Designing a minibinder against ArpU

How does a small protein hold on to a surface crowded with positive charge? That was the problem posed by this site on the putative autolysin regulatory protein ArpU. Its helices presented flexible, water-loving lysines and arginines, with a glutamate among them, while a neighbouring proline-rich loop offered nonpolar rings and exposed backbone.

The target sequence was: MLLPEIDEKATVKRCKRKLREYPRWREIAHDSAEQKITQEFTFMPRGGSGVNKPVENIAVRRVDALSELEAIEQAVNGLYRPDYRRILIEKYLAYPPQPNWKIAQAIGFERTAFQELLKHSILAFAELYRNGQLVVER

The starting binder, 90 residues long, was: SGEDDEVDAEALRYILRRIENGEVAFIIARAVEAFERGDLESAYYYAAWLAKVLEDYEDDGFEGDSEEQKRLKRAALRTAKRILYRYENQ

This is the structural model for those sequences.
């Protein structure tokens, strides 16, 4: 059997949703670093149930957020093409994230050329993110 | 000016009350909160984020949206661009 065909439109849509989550994961990681997370963990007597659960829940959310940030960053940084990396970093990972017209203007691309580059960058990302988890097969 | 900021904040509040997309609503709410506390740096940040998200939806033709939701998203995108331009030129 040959390699299965990829539904590029569906794959790009899923990848765009994942990439758009990056600022939200970043906020969760930063919010989890506020004073509540920096509260000192001390030796707790037995029977202190519930007293650590809010702090543990905050730590779990932070770990999940950091895991997602790492997964996205590893996939983007793993792209062989520097232009793919640049465009995805500026559009989705930058602080603040940059809109298309600003990126296209900065790299000297017309709108159509930019859209093709973006599409191919996202498809390349799809192959790397968590070993192709977002790829949609026909 | 502060008057232009108030106009943009009002536009975003109008959209927020009517927009069905949760991702867009979240970002708009953050932008409005930033305007209300006078934190223009944060308002710029959320406007940039809003524009990026809405450009993705625009590129997909606002698939699945009613005509009303498309109009709201276009208005939000236009407002976000206005905020970005003003901040960058001040």
């Amino acid at each position: 059997m040959l390699l299965p065909e990829i539904d590029e439109k569906a794959t790009v849509k899923r990848c765009k949703r994942k990439l758009r989550e990056y600022p939200r994961w970043r906020e969760i990681a930063h919010d989890s670093a506020e004073q509540k997370i920096t509260q000192e963990f001390t030796f707790m007597p037995r029977g202190g149930s519930g007293v650590n659960k809010p702090v543990e829940n905050i730590a779990v959310r932070r770990v999940d957020a950091l895991s997602e940030l790492e997964a996205i960053e590893q996939a983007v940084n793993g792209l062989y093409r520097p232009d793919y990396r640049r465009i995805l970093i500026e559009k989705y990972l930058a602080y603040p994230p940059q809109p298309n017209w600003k990126i296209a203007q900065a790299i000297g691309f017309e709108r159509t050329a930019f859209q093709e580059l973006l599409k191919h960058s996202i498809l390349a990302f799809a192959e790397l993110y968590r070993n192709g988890q977002l790829v949609v097969e026909r | 000016s502060g008057e232009d900021d108030e106009v943009d904040a009002e536009a975003l509040r109008y959209i927020l009350r009517r927009i069905e997309n949760g991702e867009v609503a979240f970002i708009i709410a953050r932008a409005v909160e930033a305007f209300e506390r006078g934190d223009l740096e944060s308002a710029y940040y959320y406007a940039a984020w809003l524009a990026k998200v809405l450009e993705d939806y625009e590129d997909d033709g606002f698939e699945g949206d009613s005509e009303e939701q498309k109009r709201l998203k276009r208005a939000a995108l236009r407002t976000a661009k206005r905020i970005l331009y003003r901040y960058e030129n001040q």

The binder laid its third helix across the site, flanked by its second and fourth. All the structures and shifts in binding that we follow here were computed predictions, and none was measured. Each variant was made from, and compared with, the best design so far, which we call the incumbent.

1. Following V53W, the target was predicted to be bound far worse than by the incumbent. In the binder's third helix, valine had rested against target R20, whereas the tryptophan variant could not be placed with confidence. The large indole probably needed more room than this spot offered.

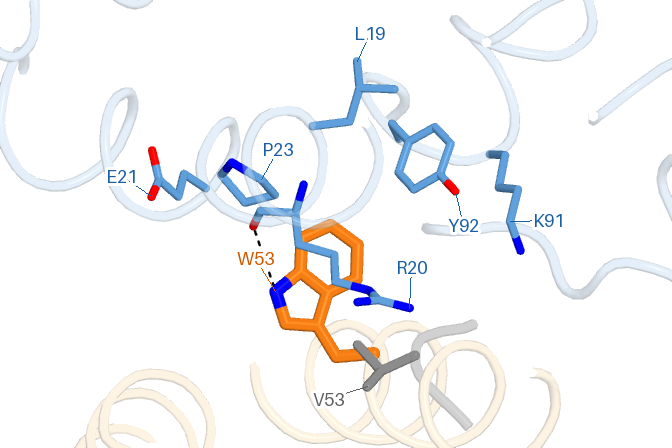
V53W near target L19, R20, E21, P23, K91 and Y92, with the old side chain gray, the new one orange and target residues blue. The close-ups each come from a single predicted structure, whose polar contacts are dashed; the discussion ignores those that don't recur across predictions.

2. When the binder acquired R30K, the modelled complex became less stable. The second-helix arginine had formed a salt bridge with target E27, and lysine left the binding geometry uncertain. Since the charge was preserved, arginine's reach or its broad, hydrogen-bonding guanidinium group may have mattered.

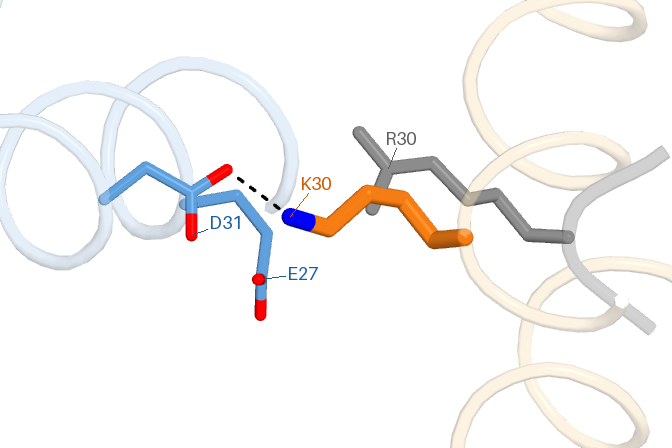
R30K beside target E27 and D31.

3. R30Q greatly weakened predicted binding. Glutamine had no charge with which to replace the salt bridge to target E27, and no reliable arrangement emerged. Together with the lysine result, this suggested that both charge and shape counted, and arginine stayed.

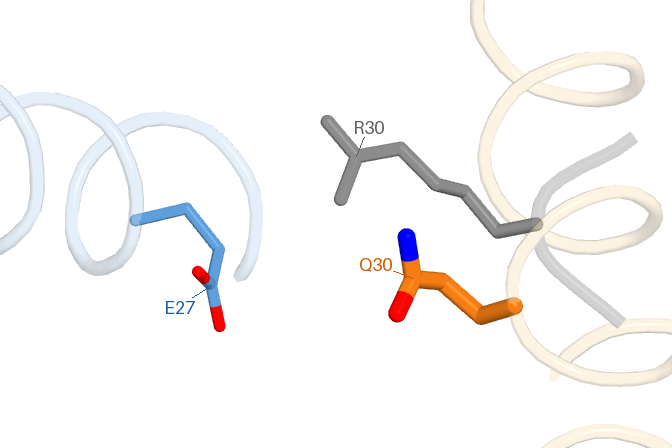
R30Q beside target E27.

4. The D60N variant's predicted affinity fell sharply. This third-helix aspartate had paired with target K16, while the asparagine's contacts could not be assigned. The two side chains were nearly the same size, so the missing negative charge was the likeliest cause.

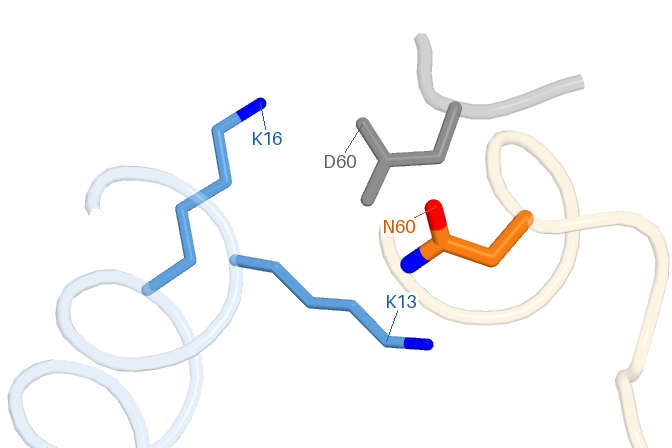
D60N with target K13 and K16.

5. Swapping in E55M and Y57L gave a far weaker predicted binder. On the third helix, E55 had touched target P99 and N100 and hydrogen-bonded to the N100 backbone, while binder Y57 had leaned on target R20 and hydrogen-bonded to it. The variant had no dependable placement. Losing polar groups plausibly hurt, although the two effects could not be separated.

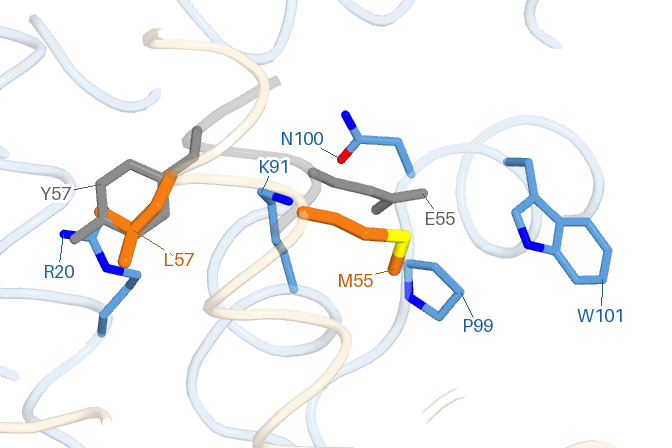
E55M and Y57L among target R20, K91, P99, N100 and W101.

6. Once D59A and K81Q were made, the binder was expected to grip more loosely than the incumbent. Third-helix D59 had hydrogen-bonded to target N100 and Q115 and paired with target R111, and fourth-helix K81 had lain against target W101. The new contacts were uncertain. Alanine could not sustain that polar network, but either change might have contributed.

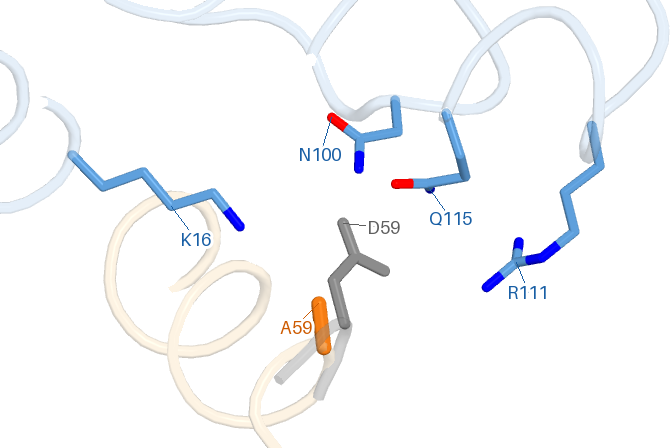
D59A with target K16, N100, R111 and Q115.

7. Following Y44W, predicted binding was worse than the incumbent's. The third-helix tyrosine had sat against target P96, and with tryptophan the complex was poorly defined. Aromatic rings often pair well with proline, so the trouble perhaps lay in the indole's size or shape.

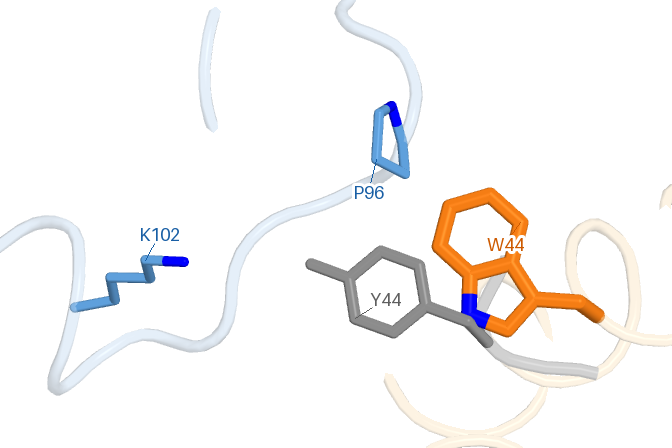
Y44W near target P96 and K102.

8. With Y45Q in the binder, the computed complex was far less stable. This third-helix tyrosine had hydrogen-bonded to target R26 and covered target Y95 and P96. No trustworthy structure emerged for glutamine, and the old contacts alone did not settle why this particular replacement cost so much.

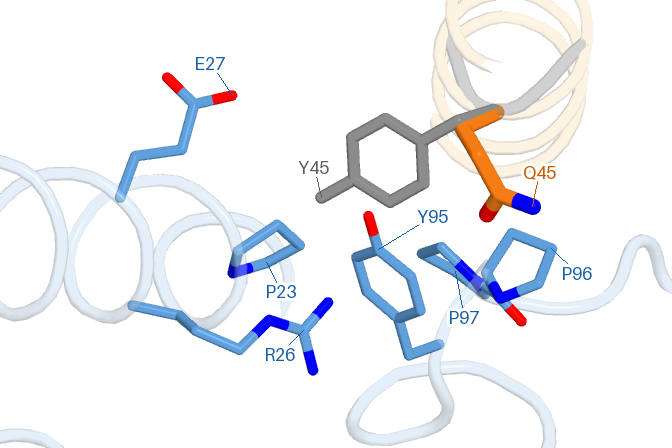
Y45Q laid onto the incumbent's pose, with target P23, R26, E27, Y95, P96 and P97.

9. E55I severely weakened modelled binding. Glutamate had met target P99 and N100, while the isoleucine variant found no convincing fit. Position 55 had now changed alone, and a nonpolar side chain's inability to hydrogen-bond to the target's N100 backbone was a reasonable explanation. The starting design remained the incumbent.

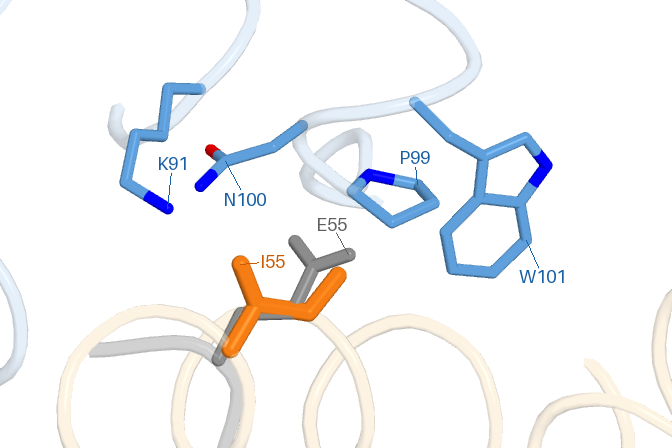
E55I laid onto the incumbent's pose, with target K91, P99, N100 and W101.

10. For the variant with F26Y and A48S, predicted affinity increased. Each change added a hydroxyl. Second-helix Y26 kept phenylalanine's contact with target R24 and also touched and hydrogen-bonded to target E27. Third-helix S48 stayed against target P96, as alanine had, and bonded to the target's P97 backbone. Elsewhere, binder Y44 gained a hydrogen bond to target K102, while binder D56 lost its contacts with target R20 and its hydrogen bond to target Y92. Either hydroxyl might have supplied the benefit, and both were carried forward.

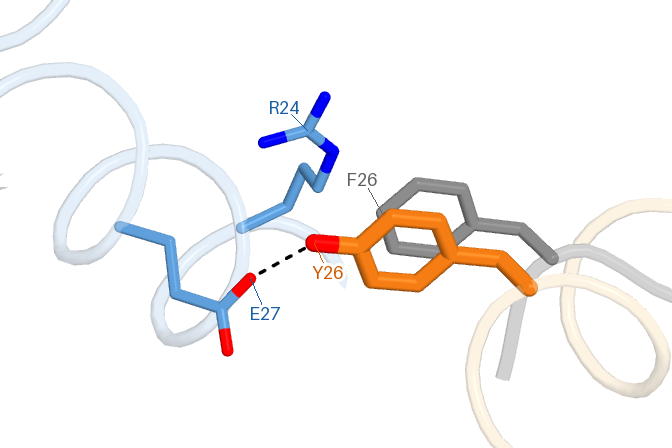
F26Y beside target R24 and E27.

11. With E55S and E88R swapped in, the binder ended up far weaker in the prediction. In the incumbent, E55 had bonded to the backbone of target N100 and W101 and paired with target R111, while fourth-helix E88 had paired with target K102. The variant's position was unresolved. Removing one negative charge and reversing another probably suited this basic surface poorly.

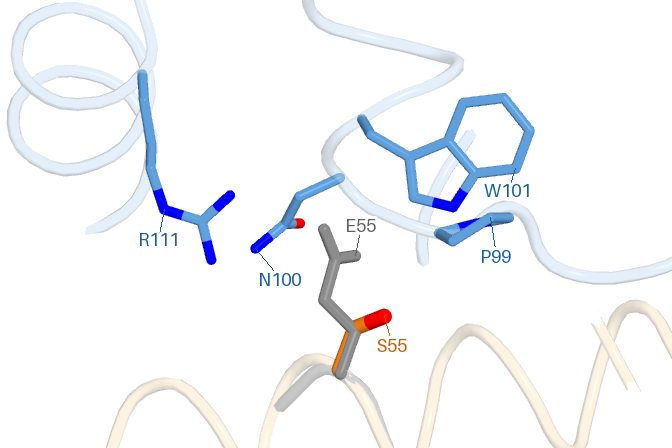
E55S laid onto the incumbent's pose, with target P99, N100, W101 and R111.

12. Once E55D was made, the binder was predicted to grip far more tightly. Aspartate kept the contacts with target P99 and N100, including the N100 backbone bond, but gave up glutamate's links to target W101 and R111. Binder A51 now reached target P99, and binder D56 recovered its salt bridge with target R20. The shorter acid may have let the helix seat better, and this variant became the incumbent.

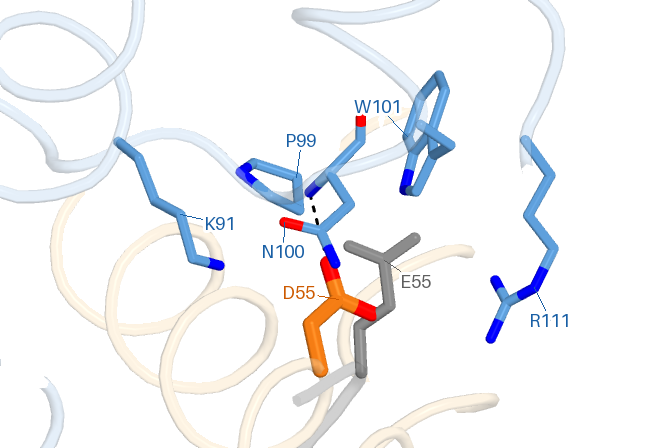
E55D among target K91, P99, N100, W101 and R111.

13. Following Y46W, the target was expected to be bound far less well. The third-helix tyrosine had hydrogen-bonded to target E27, and tryptophan gave no clear binding mode. Its bulkier ring presumably could not present a donor where the hydroxyl had been.

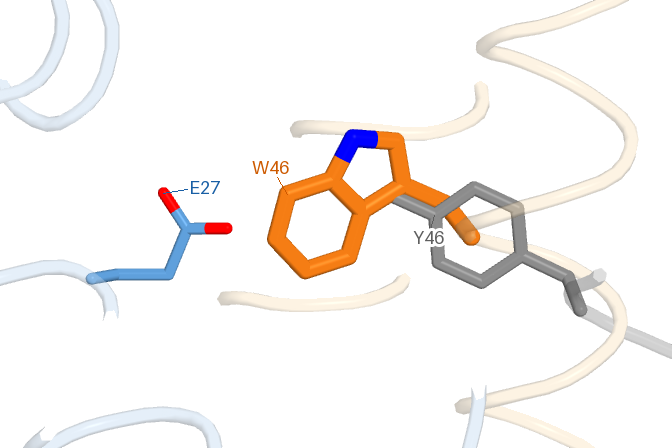
Y46W beside target E27.

14. When the binder took on E23L, the predicted complex lost a great deal of stability. The second-helix glutamate had both lain along target R20 and formed a salt bridge with it. Leucine's contacts remained unknown, but a nonpolar surface apparently could not stand in for the charge pair.

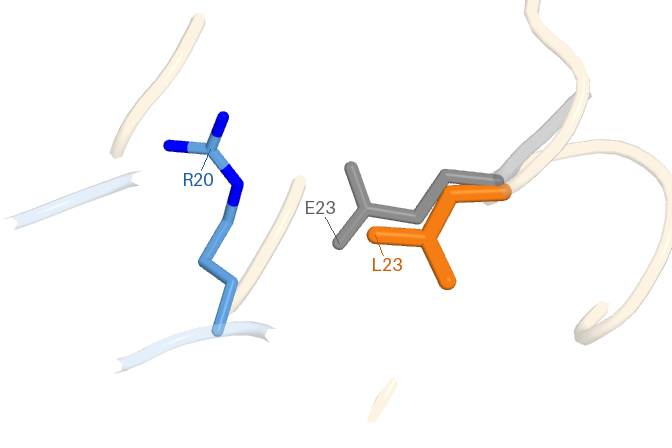
E23L laid onto the incumbent's pose, with target R20.

15. Y26Q and D55F together greatly weakened computed binding. Binder Y26 had engaged target R24 and E27, and binder D55 had held target P99 and N100. The variant could not be positioned reliably. Losing the ring at one site, putting a bulky hydrophobe in place of the acid at the other, or both could have been responsible.

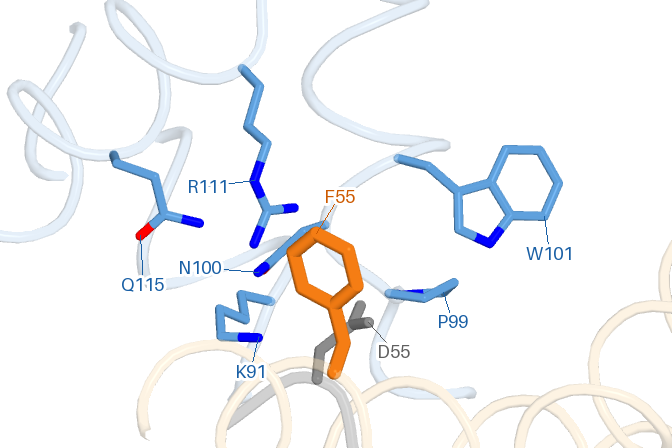
D55F laid onto the incumbent's pose, with target K91, P99, N100, W101, R111 and Q115.

16. For the variant with D59T and E63H, predicted affinity decreased. Threonine only grazed target N100, R111 and Q115, which aspartate had bonded to. In a binder loop, histidine found no lasting partner where glutamate had paired with target K13. Reduced charge complementarity seemed a likely cause, and neither change was kept.

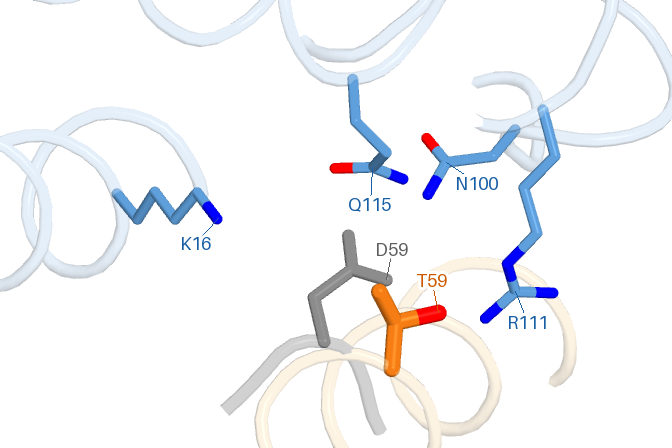
D59T with target K16, N100, R111 and Q115.

17. Swapping in K81R produced a stronger predicted binder. On the fourth helix, lysine and arginine alike only brushed target W101, so the local contacts did not explain the gain. Farther away, binder D56 came against target K16, and binder Y57 gained a hydrogen bond to target R20. The arginine was carried forward.

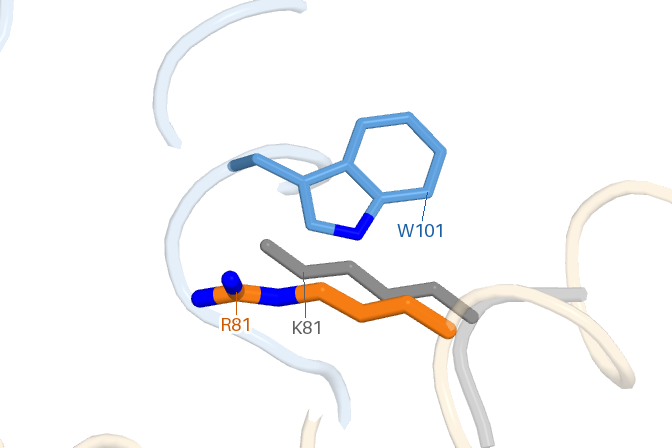
K81R beside target W101.

18. Once K52S was made, the modelled grip was tighter than the incumbent's. The third-helix lysine had stretched across target K91, Y92, P97 and Q98. Serine kept the P97 contact and hydrogen-bonded to the target's K91 side chain and its K91 and Q98 backbone. Binder L84 also reached target P99, and binder E63 paired with target K9. A small, neutral residue perhaps allowed a closer approach while easing repulsion from target K91. This change was kept too.

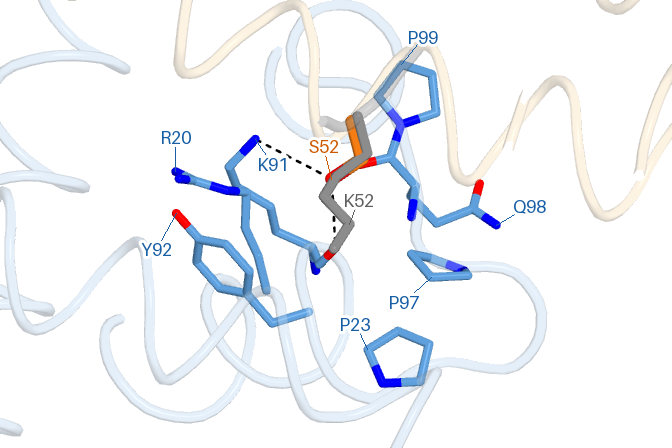
K52S among target R20, P23, K91, Y92, P97, Q98 and P99.

19. Following Y44F and Y45D, the target was predicted to be bound about as well as by the incumbent, which stayed in place. Binder F44 lost the hydrogen bond to target K102. Binder D45 still touched target Y95 and P96, but no longer target R26 or P97. The contacts did not explain this tolerance. Added negative charge may have compensated in a way that the earlier glutamine could not, although the rest of the binder also differed by then.

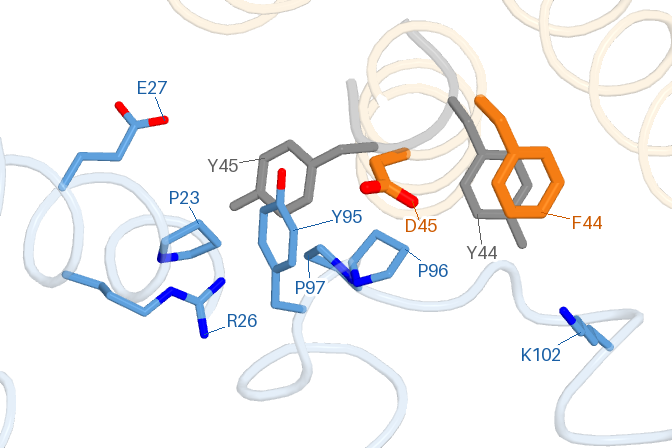
Y44F and Y45D with target P23, R26, E27, Y95, P96, P97 and K102.

The best design overall was variant 18, which carried F26Y, A48S, K52S, E55D and K81R and was predicted to bind far better than the start.

Its sequence was: SGEDDEVDAEALRYILRRIENGEVAYIIARAVEAFERGDLESAYYYASWLASVLDDYEDDGFEGDSEEQKRLKRAALRTARRILYRYENQ

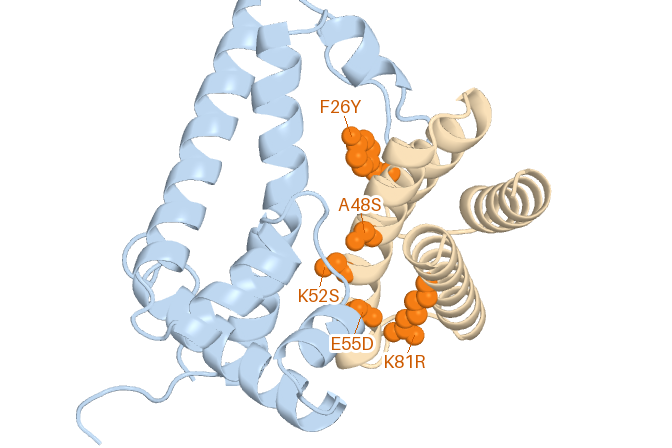
The whole final complex, with the target pale blue, the binder pale orange and the side chains that differ from the start as orange spheres.

So what did this target want from a binder? The predictions favored acids facing its basic residues: binder E23 and D56 at target R20, binder D59 at target R111, and binder D60, E63 and E88 at the target's lysines. Target E27 was the exception, best met by arginine at binder position 30 and tyrosine hydroxyls at 26 and 46. Binder W49, V53 and Y57 supplied packing along the same helical stretch of the target.

Along the target's proline-rich loop and the adjoining N100, the predictions favored short polar side chains able to bond to backbone: serine at binder position 52, aspartate at 55 and, though never tested alone, serine at 48. Arginine was preferred at 81 for no evident local reason. They disfavored tryptophan at binder positions 44, 46 and 53, glutamine at 45, nonpolar residues at 55, and neutralizing or reversing the acids that met the target's positive charge.